The target is a transposase of the IS3 family from Treponema, or possibly one domain of it. The site is a patch of helices and adjoining loops that mixes hydrophobic and charged side chains, and the binder is a nanobody.

Target sequence: MLNREFVATTFLSKLVTDISYFKVKDGWLYLSPILDLYNREIVAYACSRHVDAKLAVDTVTHRAEKYSLEGVLLHSDQGGTYTSHAYREKLTELGMIQSMSRRGNCWDNACIENFFGTIKCESGYYDTLENGLLTYKQMEELIGKYIEFFNNERIQKKLGWKSPVDFRTQVA

Starting nanobody: EVQLVESGGGQVETGGSLRLSCQASGSTFSVRPIAWFRQRPGKEREFVATISRSGIFITYGSSVKGRFTISRDNAKSTVYLQMNSLKPEDTAVYYCYALRRGRESWGQGTQVTVSS

The predicted pose of the binder on its target:
């Protein structure tokens, strides 16, 4: 059975979020992106040295500063970050619809997991593990450059060999 | 509108090398990423490699990773595909591709033939 819950037909209607980590010189960088299921675009992200509710709240806040998110579905796993009072309260304040994976069911997040794999392979992150770790600030800068490339330049077969931004802007 | 012209195709023995060029005409070459695709006999076009407009980010198709290298020279408005360790399966027409404001631009293609 195809999972129709993760098929979006319009931009900014169904979003997914998760957190991944990157090794840096003095510890870890945690990346919290929000991915739009319509065109696979990263519509917001935040980085932090800490995995906590603040990271997730900051991420959604960054997007809400630019556009209304009322009625927009935001999907995550059942991690402690996404079950926190602060996160749930923020989504309610913004009028968003919270969705979470069923316990023990991880394929609901496949699109964002693919993004984490892609950024790690293509940004040169794995080379830094072999050849010398980046500082937190250097890694943050690399992530930002990669997300700009991913959204605006990286063509994808699923998008008819268009970038995420080109895919959504081609419609008259 | 950008026009793309491929060159450098030809016949080569298995294990050999070729270097393809994609020259762009028009004012927008350095603004856009460029990709290589190929079409093997009887098959649909398949992705080979892409390079960002700055040259910093590169992606390869799984069948060519490790054997092909994509690069660009923005001063010459040219993208290159260095193809090493060529196999008969690499026989195809090779196309360069650019997307501009939602419109696809394809070159006319250059034939690569790899003999046994």
């Amino acid at each position: 059975m195809l999972n129709r819950e993760f098929v979006a037909t319009t931009f900014l209607s169904k979003l997914v979020t998760d957190i991944s980590y990157f090794k840096v010189k003095d510890g870890w960088l945690y990346l919290s992106p929000i991915l739009d299921l319509y065109n696979r675009e990263i519509v917001a992200y935040a980085c932090s040295r800490h995995v906590d509710a603040k990271l997730a709240v900051d991420t959604v806040t960054h997007r809400a500063e630019k556009y209304s998110l009322e009625g927009v579905l935001l999907h995550s796993d059942q991690g402690g970050t996404y079950t926190s009072h602060a996160y749930r309260e923020k989504l309610t304040e913004l009028g968003m619809i919270q969705s979470m994976s069923r316990r023990g069911n991880c394929w609901d997040n496949a699109c964002i997991e693919n993004f984490f794999g892609t950024i790690k392979c293509e940004s040169g992150y794995y080379d830094t593990l072999e050849n010398g770790l980046l500082t937190y600030k250097q890694m943050e800068e690399l992530i930002g450059k990669y997300i700009e490339f991913f959204n605006n330049e990286r063509i994808q077969k699923k998008l008819g060999w268009k970038s995420p931004v080109d895919f959504r802007t081609q419609v008259a | 509108e950008v026009q793309l012209v491929e060159s450098g195709g030809g016949q080569v023995e298995t294990g050999g090398s070729l270097r393809l060029s994609c020259q762009a005409s028009g004012s927008t070459f350095s603004v856009r990423p460029i990709a290589w695709f190929r079409q093997r006999p009887g098959k649909e076009r398949e992705f080979v490699a892409t390079i960002s407009r700055s040259g910093i980010f590169i992606t390869y198709g799984s069948s060519v990773k490790g054997r092909f290298t994509i690069s660009r020279d923005n001063a010459k408005s040219t993208v290159y595909l260095q193809m090493n360790s060529l196999k008969p399966e690499d026989t195809a027409v090779y196309y360069c591709y650019a997307l501009r404001r939602g419109r696809e631009s394809w070159g006319q293609g250059t034939q690569v033939t790899v003999s046994s």

Numbering runs sequentially along each chain, without an antibody scheme. Every structure here is computed, and every judgment of binding is inferred from those structures rather than measured. Each variant is built on and compared with the reference, the best design so far, beginning with the starting nanobody.

## Variant 1: F57H and Y97F

The binder's Phe57, in CDR2, lies against the target's Ser123, Leu142, Lys145, Tyr146 and Phe149. In CDR3, Tyr97 touches target Ile155 and hydrogen-bonds to the backbone of Trp161.

After these swaps, the binder is predicted to bind far more loosely, and no reliable complex emerges. Histidine is more polar and phenylalanine lacks tyrosine's hydroxyl, so either could be responsible.

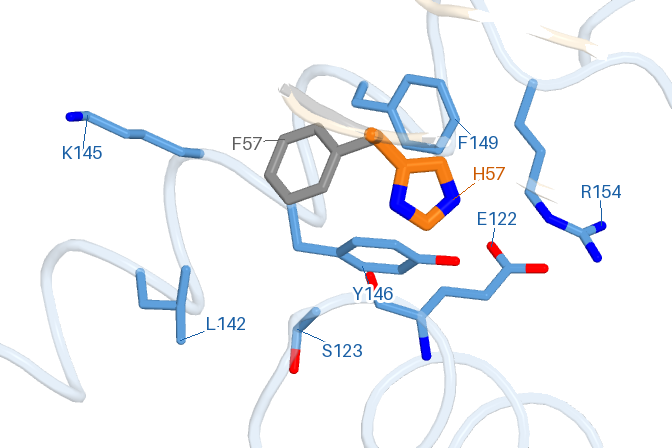
F57H, overlaid on the reference pose near target Tyr146 and Phe149, with the old side chain gray, the new one orange and target residues blue. These views use one predicted model apiece and draw its polar contacts as dashes; the text counts only contacts that most of the models share.

## Variant 2: S52K and F57Q

The binder's Ser52, also in CDR2, shares target Phe149 with Phe57.

The change seems to hurt predicted binding badly, leaving the pose uncertain. Both new side chains probably bring unwelcome polarity to a largely hydrophobic patch.

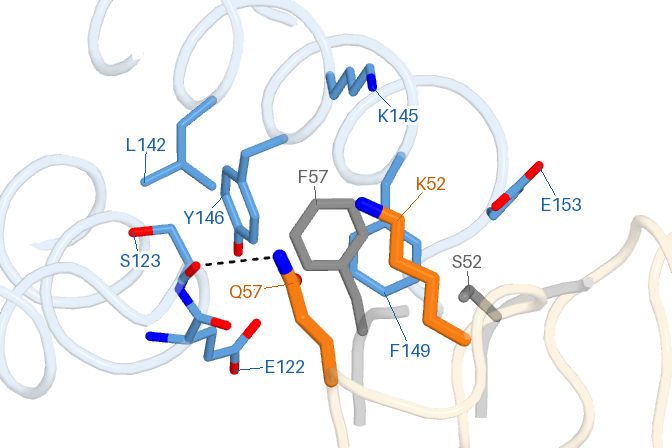
F57Q and S52K near target Tyr146, Phe149 and Glu153.

## Variant 3: I58A and R101N

Neither the binder's Ile58 (CDR2) nor its Arg101 (CDR3) touches the target consistently.

Versus the reference, this pair is predicted to bind better, and it becomes the new reference. Ala58 only grazes target Glu122, Asn101 stays clear, and binder Glu104 loses its salt bridge to target Lys162. These contacts do not explain the gain.

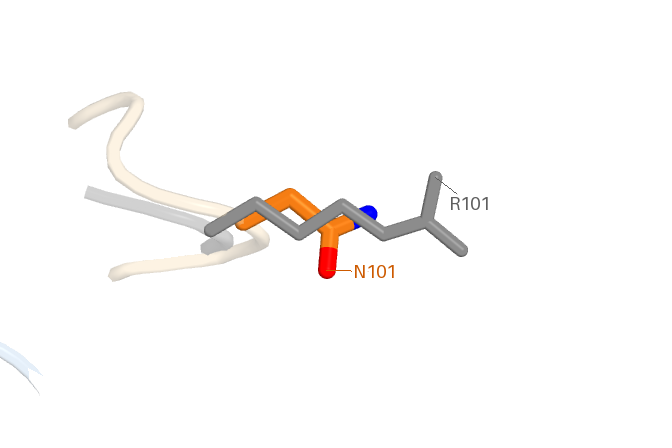
R101N, with no target residue close enough to draw.

## Variant 4: S52R and F57L

The binder's Ser52 and Phe57 both rest on target Phe149.

After these swaps, the binder is expected to bind much more loosely, with no dependable pose. Arginine may crowd the space serine occupies, while leucine, though hydrophobic, lacks a flat aromatic face.

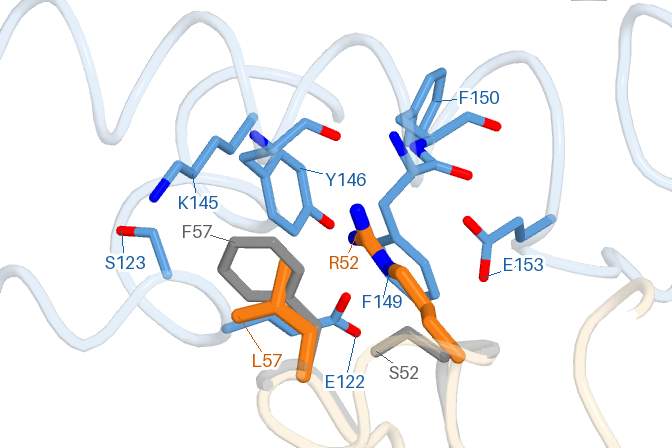
F57L and S52R, overlaid on the reference pose near target Tyr146, Phe149 and Glu153.

## Variant 5: A35V and F57L

The binder's Ala35, in CDR1, brushes target Ile155, while Phe57 covers the patch around Tyr146.

The change seems very damaging in the prediction, and the pose is unresolved. Leucine fares poorly even with Ser52 intact, which hints that the ring matters, although valine's extra bulk could contribute.

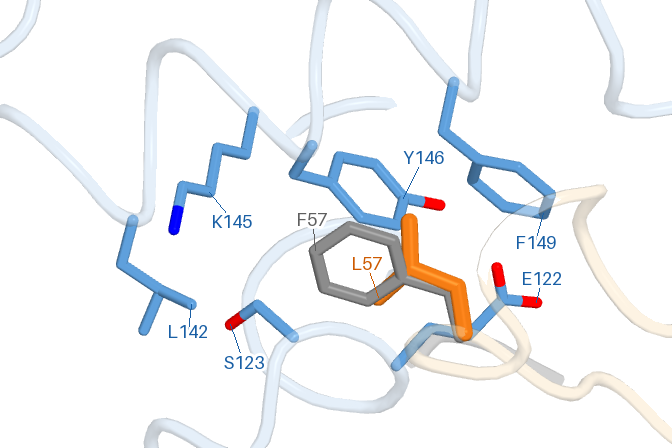
F57L, overlaid on the reference pose near target Leu142, Tyr146 and Phe149.

## Variant 6: S52Y and E104T

The binder's Ser52 sits against target Phe149, and Glu104, in CDR3, has only a faint contact with Lys162.

Versus the reference, this variant is expected to bind far worse, and it finds no convincing placement. Since Glu104 contributes little contact, tyrosine's bulk is the likelier cause.

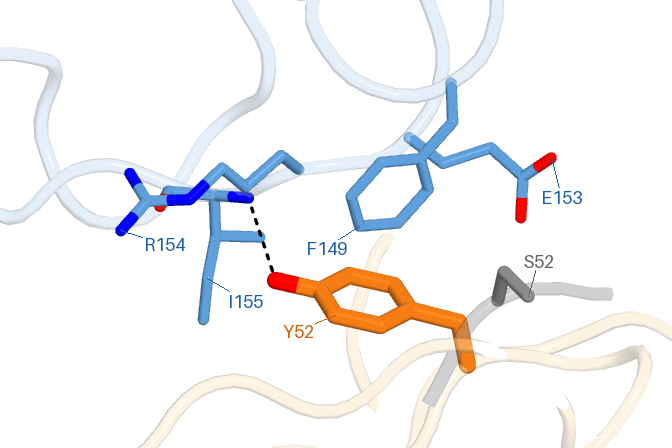
S52Y near target Phe149, Glu153 and Ile155.

## Variant 7: S52P and T59F

Near Ser52 and its contact with target Phe149, the binder's Thr59 hydrogen-bonds to target Glu122 and Arg154.

After these swaps, predicted binding is far looser and the pose is unreliable. Phenylalanine cannot make threonine's side-chain hydrogen bonds, and proline may distort CDR2.

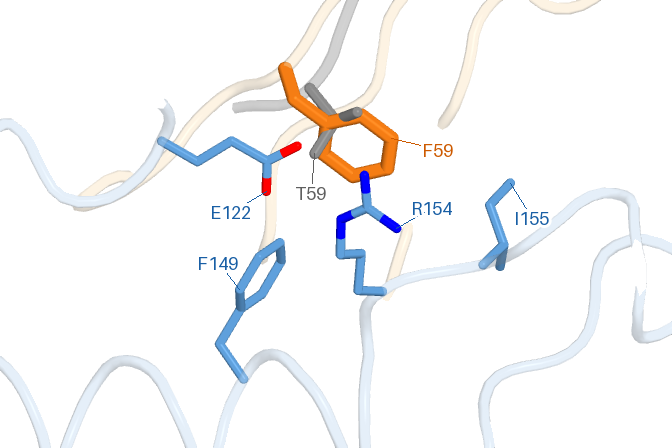
T59F near target Glu122, Phe149 and Arg154.

## Variant 8: I56L

The binder's Ile56, in CDR2, has no lasting contact with the target.

The I56L change seems to do nothing to predicted binding, so the reference stays. Leu56 just reaches target Lys145, and exchanging similar side chains at the rim probably matters little.

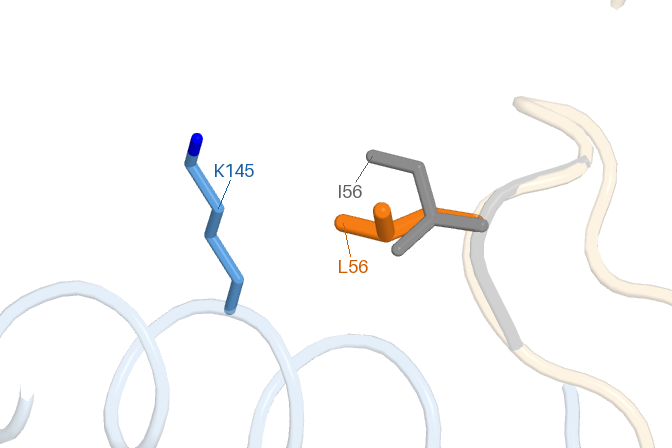
I56L near target Lys145.

## Variant 9: P33M and S52K

The binder's Pro33, in CDR1, leans on target Glu153, and Ser52 on Phe149.

Versus the reference, this pair is predicted to bind much worse, with no trustworthy complex. Lysine at 52 fares badly even with Phe57 intact, but either long side chain could be crowding the interface.

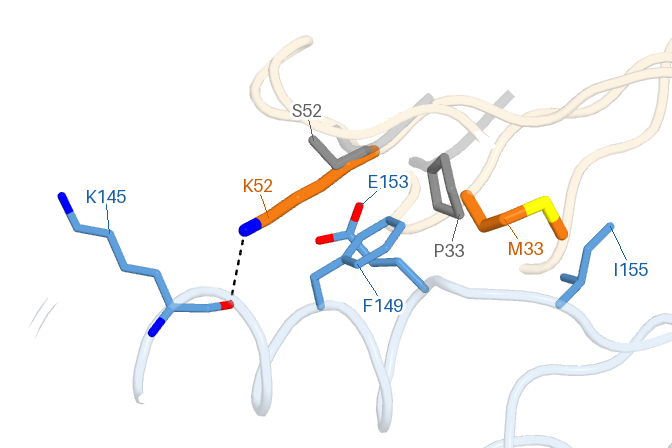
S52K and P33M near target Phe149, Glu153 and Ile155.

## Variant 10: P33N and A58N

The binder's Pro33 contacts target Glu153, while Ala58 skims Glu122.

After these swaps, the binder is predicted to bind more loosely. Asn33 keeps the contact and adds a hydrogen bond to the Glu153 backbone, and Asn58 still skims Glu122. The contacts do not account for the loss, which could come from either swap.

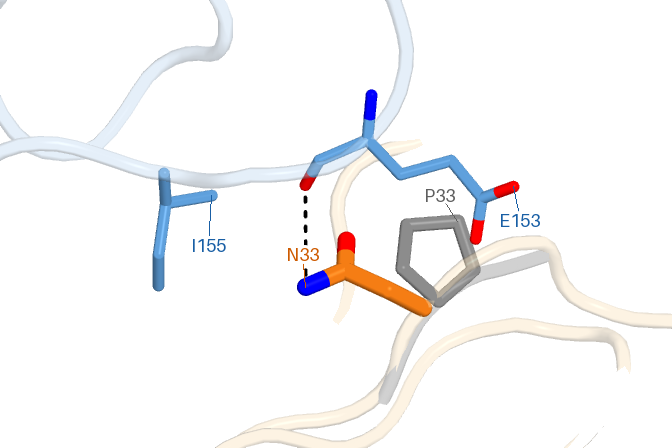
P33N near target Glu153 and Ile155.

## Variant 11: F57W and E104H

The binder's Phe57 spans the target patch that includes Leu142, and Glu104 grazes Lys162.

The change seems to hurt modelled binding severely. Trp57 keeps most of the patch but loses Leu142, His104 brushes target Gly160 and Lys162, and binder Thr50 now meets target Ile155. The larger ring may seat poorly, though histidine could share the blame.

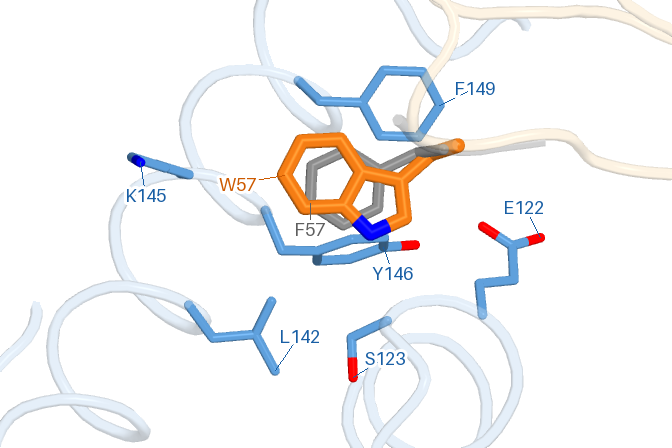
F57W near target Leu142, Tyr146 and Phe149.

## Variant 12: F57M and T59N

The binder's Phe57 lies on target Tyr146 and Phe149, and Thr59 bonds to Glu122 and Arg154.

Versus the reference, this variant is computed to bind far worse, and its pose is in doubt. Flexible methionine may be a poor substitute for a ring, and asparagine may misplace the hydrogen bonds.

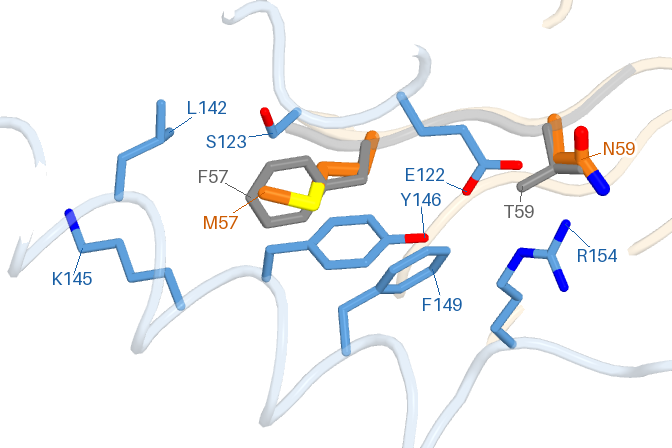
F57M and T59N near target Glu122, Phe149 and Arg154.

## Variant 13: A35D and T59L

The binder's Ala35 lightly touches target Ile155, and Thr59 links Glu122 and Arg154.

After these swaps, the binder is expected to bind far more loosely. Asp35 presses on Ile155, while Leu59 contacts Glu122, Phe149 and Arg154 without hydrogen bonds. Both look mismatched: a charge against a hydrophobic residue, and a hydrocarbon between charges.

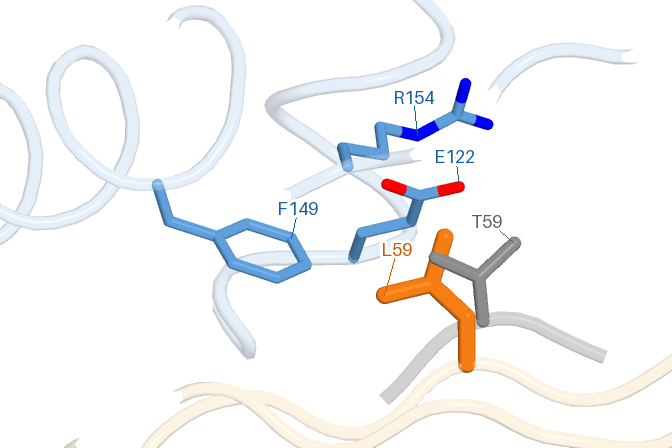
T59L near target Glu122, Phe149 and Arg154.

## Variant 14: S52M and R53S

The binder's Ser52 touches target Phe149. Its neighbor Arg53 lies along target Glu153, forming a salt bridge and a backbone hydrogen bond.

The change seems to weaken predicted binding greatly. Met52 reaches both Phe149 and Glu153, Ser53 hydrogen-bonds to Glu153, and binder Thr50 meets target Ile155. These contacts apparently cannot offset crowding at 52, the loss of arginine's charge and packing, or both.

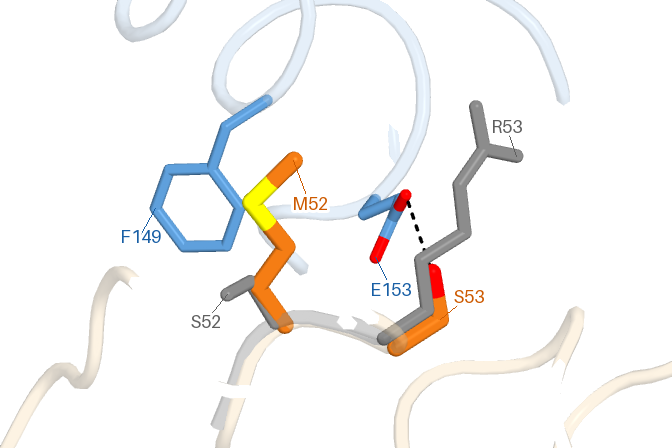
R53S and S52M near target Phe149 and Glu153.

## Variant 15: F29S and E104P

The binder's Phe29, in CDR1, makes no regular contact, and Glu104 only skims target Lys162.

Versus the reference, this pair is predicted to bind better and takes its place. Neither new residue contacts the target steadily, but binder Gly102 gains a backbone hydrogen bond to Lys162. Proline may steady CDR3 in a useful shape, though the two swaps cannot be separated.

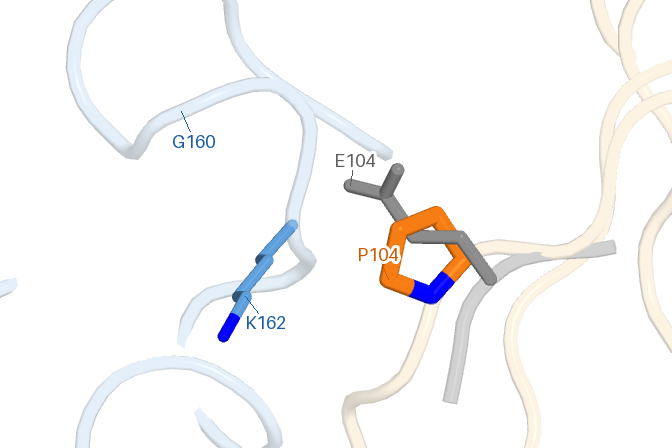
E104P near target Gly160 and Lys162.

## Variant 16: P33S

The binder's Pro33 rests on target Glu153 without a hydrogen bond.

After P33S, the binder is predicted to bind tighter, and this variant becomes the reference. Ser33 hydrogen-bonds to the Glu153 backbone, binder Arg32 gains a salt bridge to target Asp166, and Thr59 recovers its bond to target Arg154. Asn33 also bonded to that backbone in a poorer variant, so serine's small size may matter too, letting CDR1 settle.

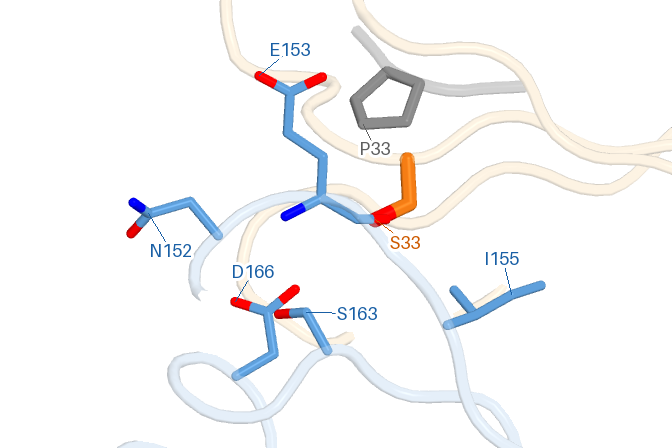
P33S near target Asn152, Glu153 and Asp166.

## Variant 17: G102Q

The binder's Gly102, in CDR3, hydrogen-bonds through its backbone to target Lys162.

The G102Q change seems to leave predicted binding about the same, and it is not kept. Gln102 hydrogen-bonds to target Asp166 and Thr169 and touches Gln170, while binder Leu99 gains contact with Asp166. The Lys162 bond disappears, so gains and losses may cancel.

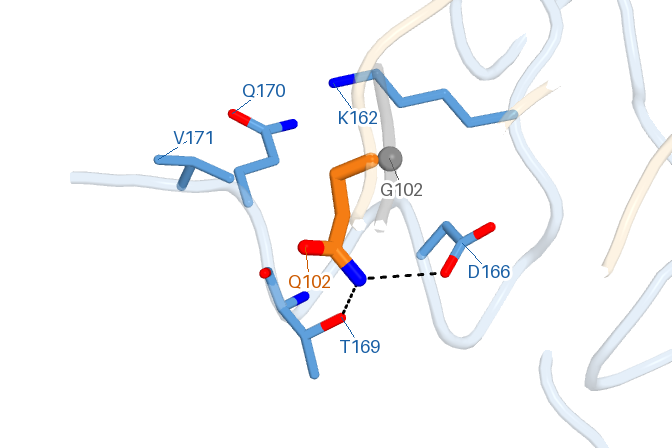
G102Q near target Lys162, Asp166, Thr169 and Gln170.

## What this target wants

The best design is variant 16, carrying F29S, P33S, I58A, R101N and E104P. It is predicted to bind far better than the start, with a confidently modelled interface.

Final nanobody: EVQLVESGGGQVETGGSLRLSCQASGSTSSVRSIAWFRQRPGKEREFVATISRSGIFATYGSSVKGRFTISRDNAKSTVYLQMNSLKPEDTAVYYCYALRNGRPSWGQGTQVTVSS

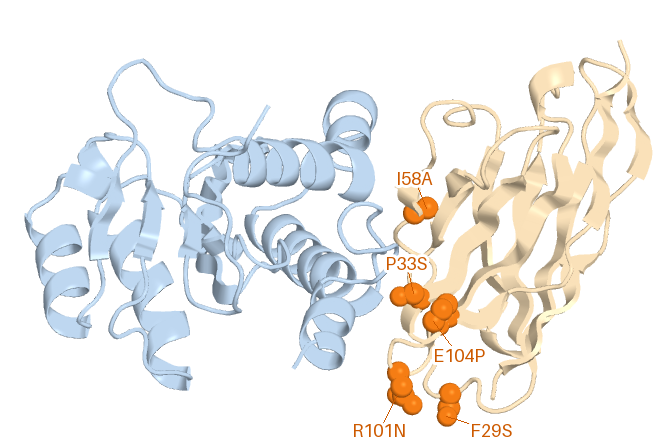
The final complex, with the target pale blue, the binder pale orange and side chains that differ from the start as orange spheres.

The predictions favor keeping the binder's CDR2 core: Phe57 on the target's Leu142, Tyr146 and Phe149 patch, a small Ser52 beside Phe149, Arg53 along Glu153, and Thr59's hydroxyl between Glu122 and Arg154. Every variant altering these positions fares far worse, although each carries two swaps. The binder's aromatic Phe37, Phe47 and Tyr97 cover target Ile155 and Trp161; the first two are never varied.

Around that core, the predictions favor a small hydrogen-bonding residue at binder position 33 for the target's Glu153 backbone, with Arg32 reaching Asp166 and CDR3 meeting Lys162 through Leu99 and the Gly102 backbone. Peripheral positions offer more room for change. The models argue against bulk at 52, replacing phenylalanine at 57, hydrophobic side chains at 59, and assuming that more contacts mean tighter predicted binding.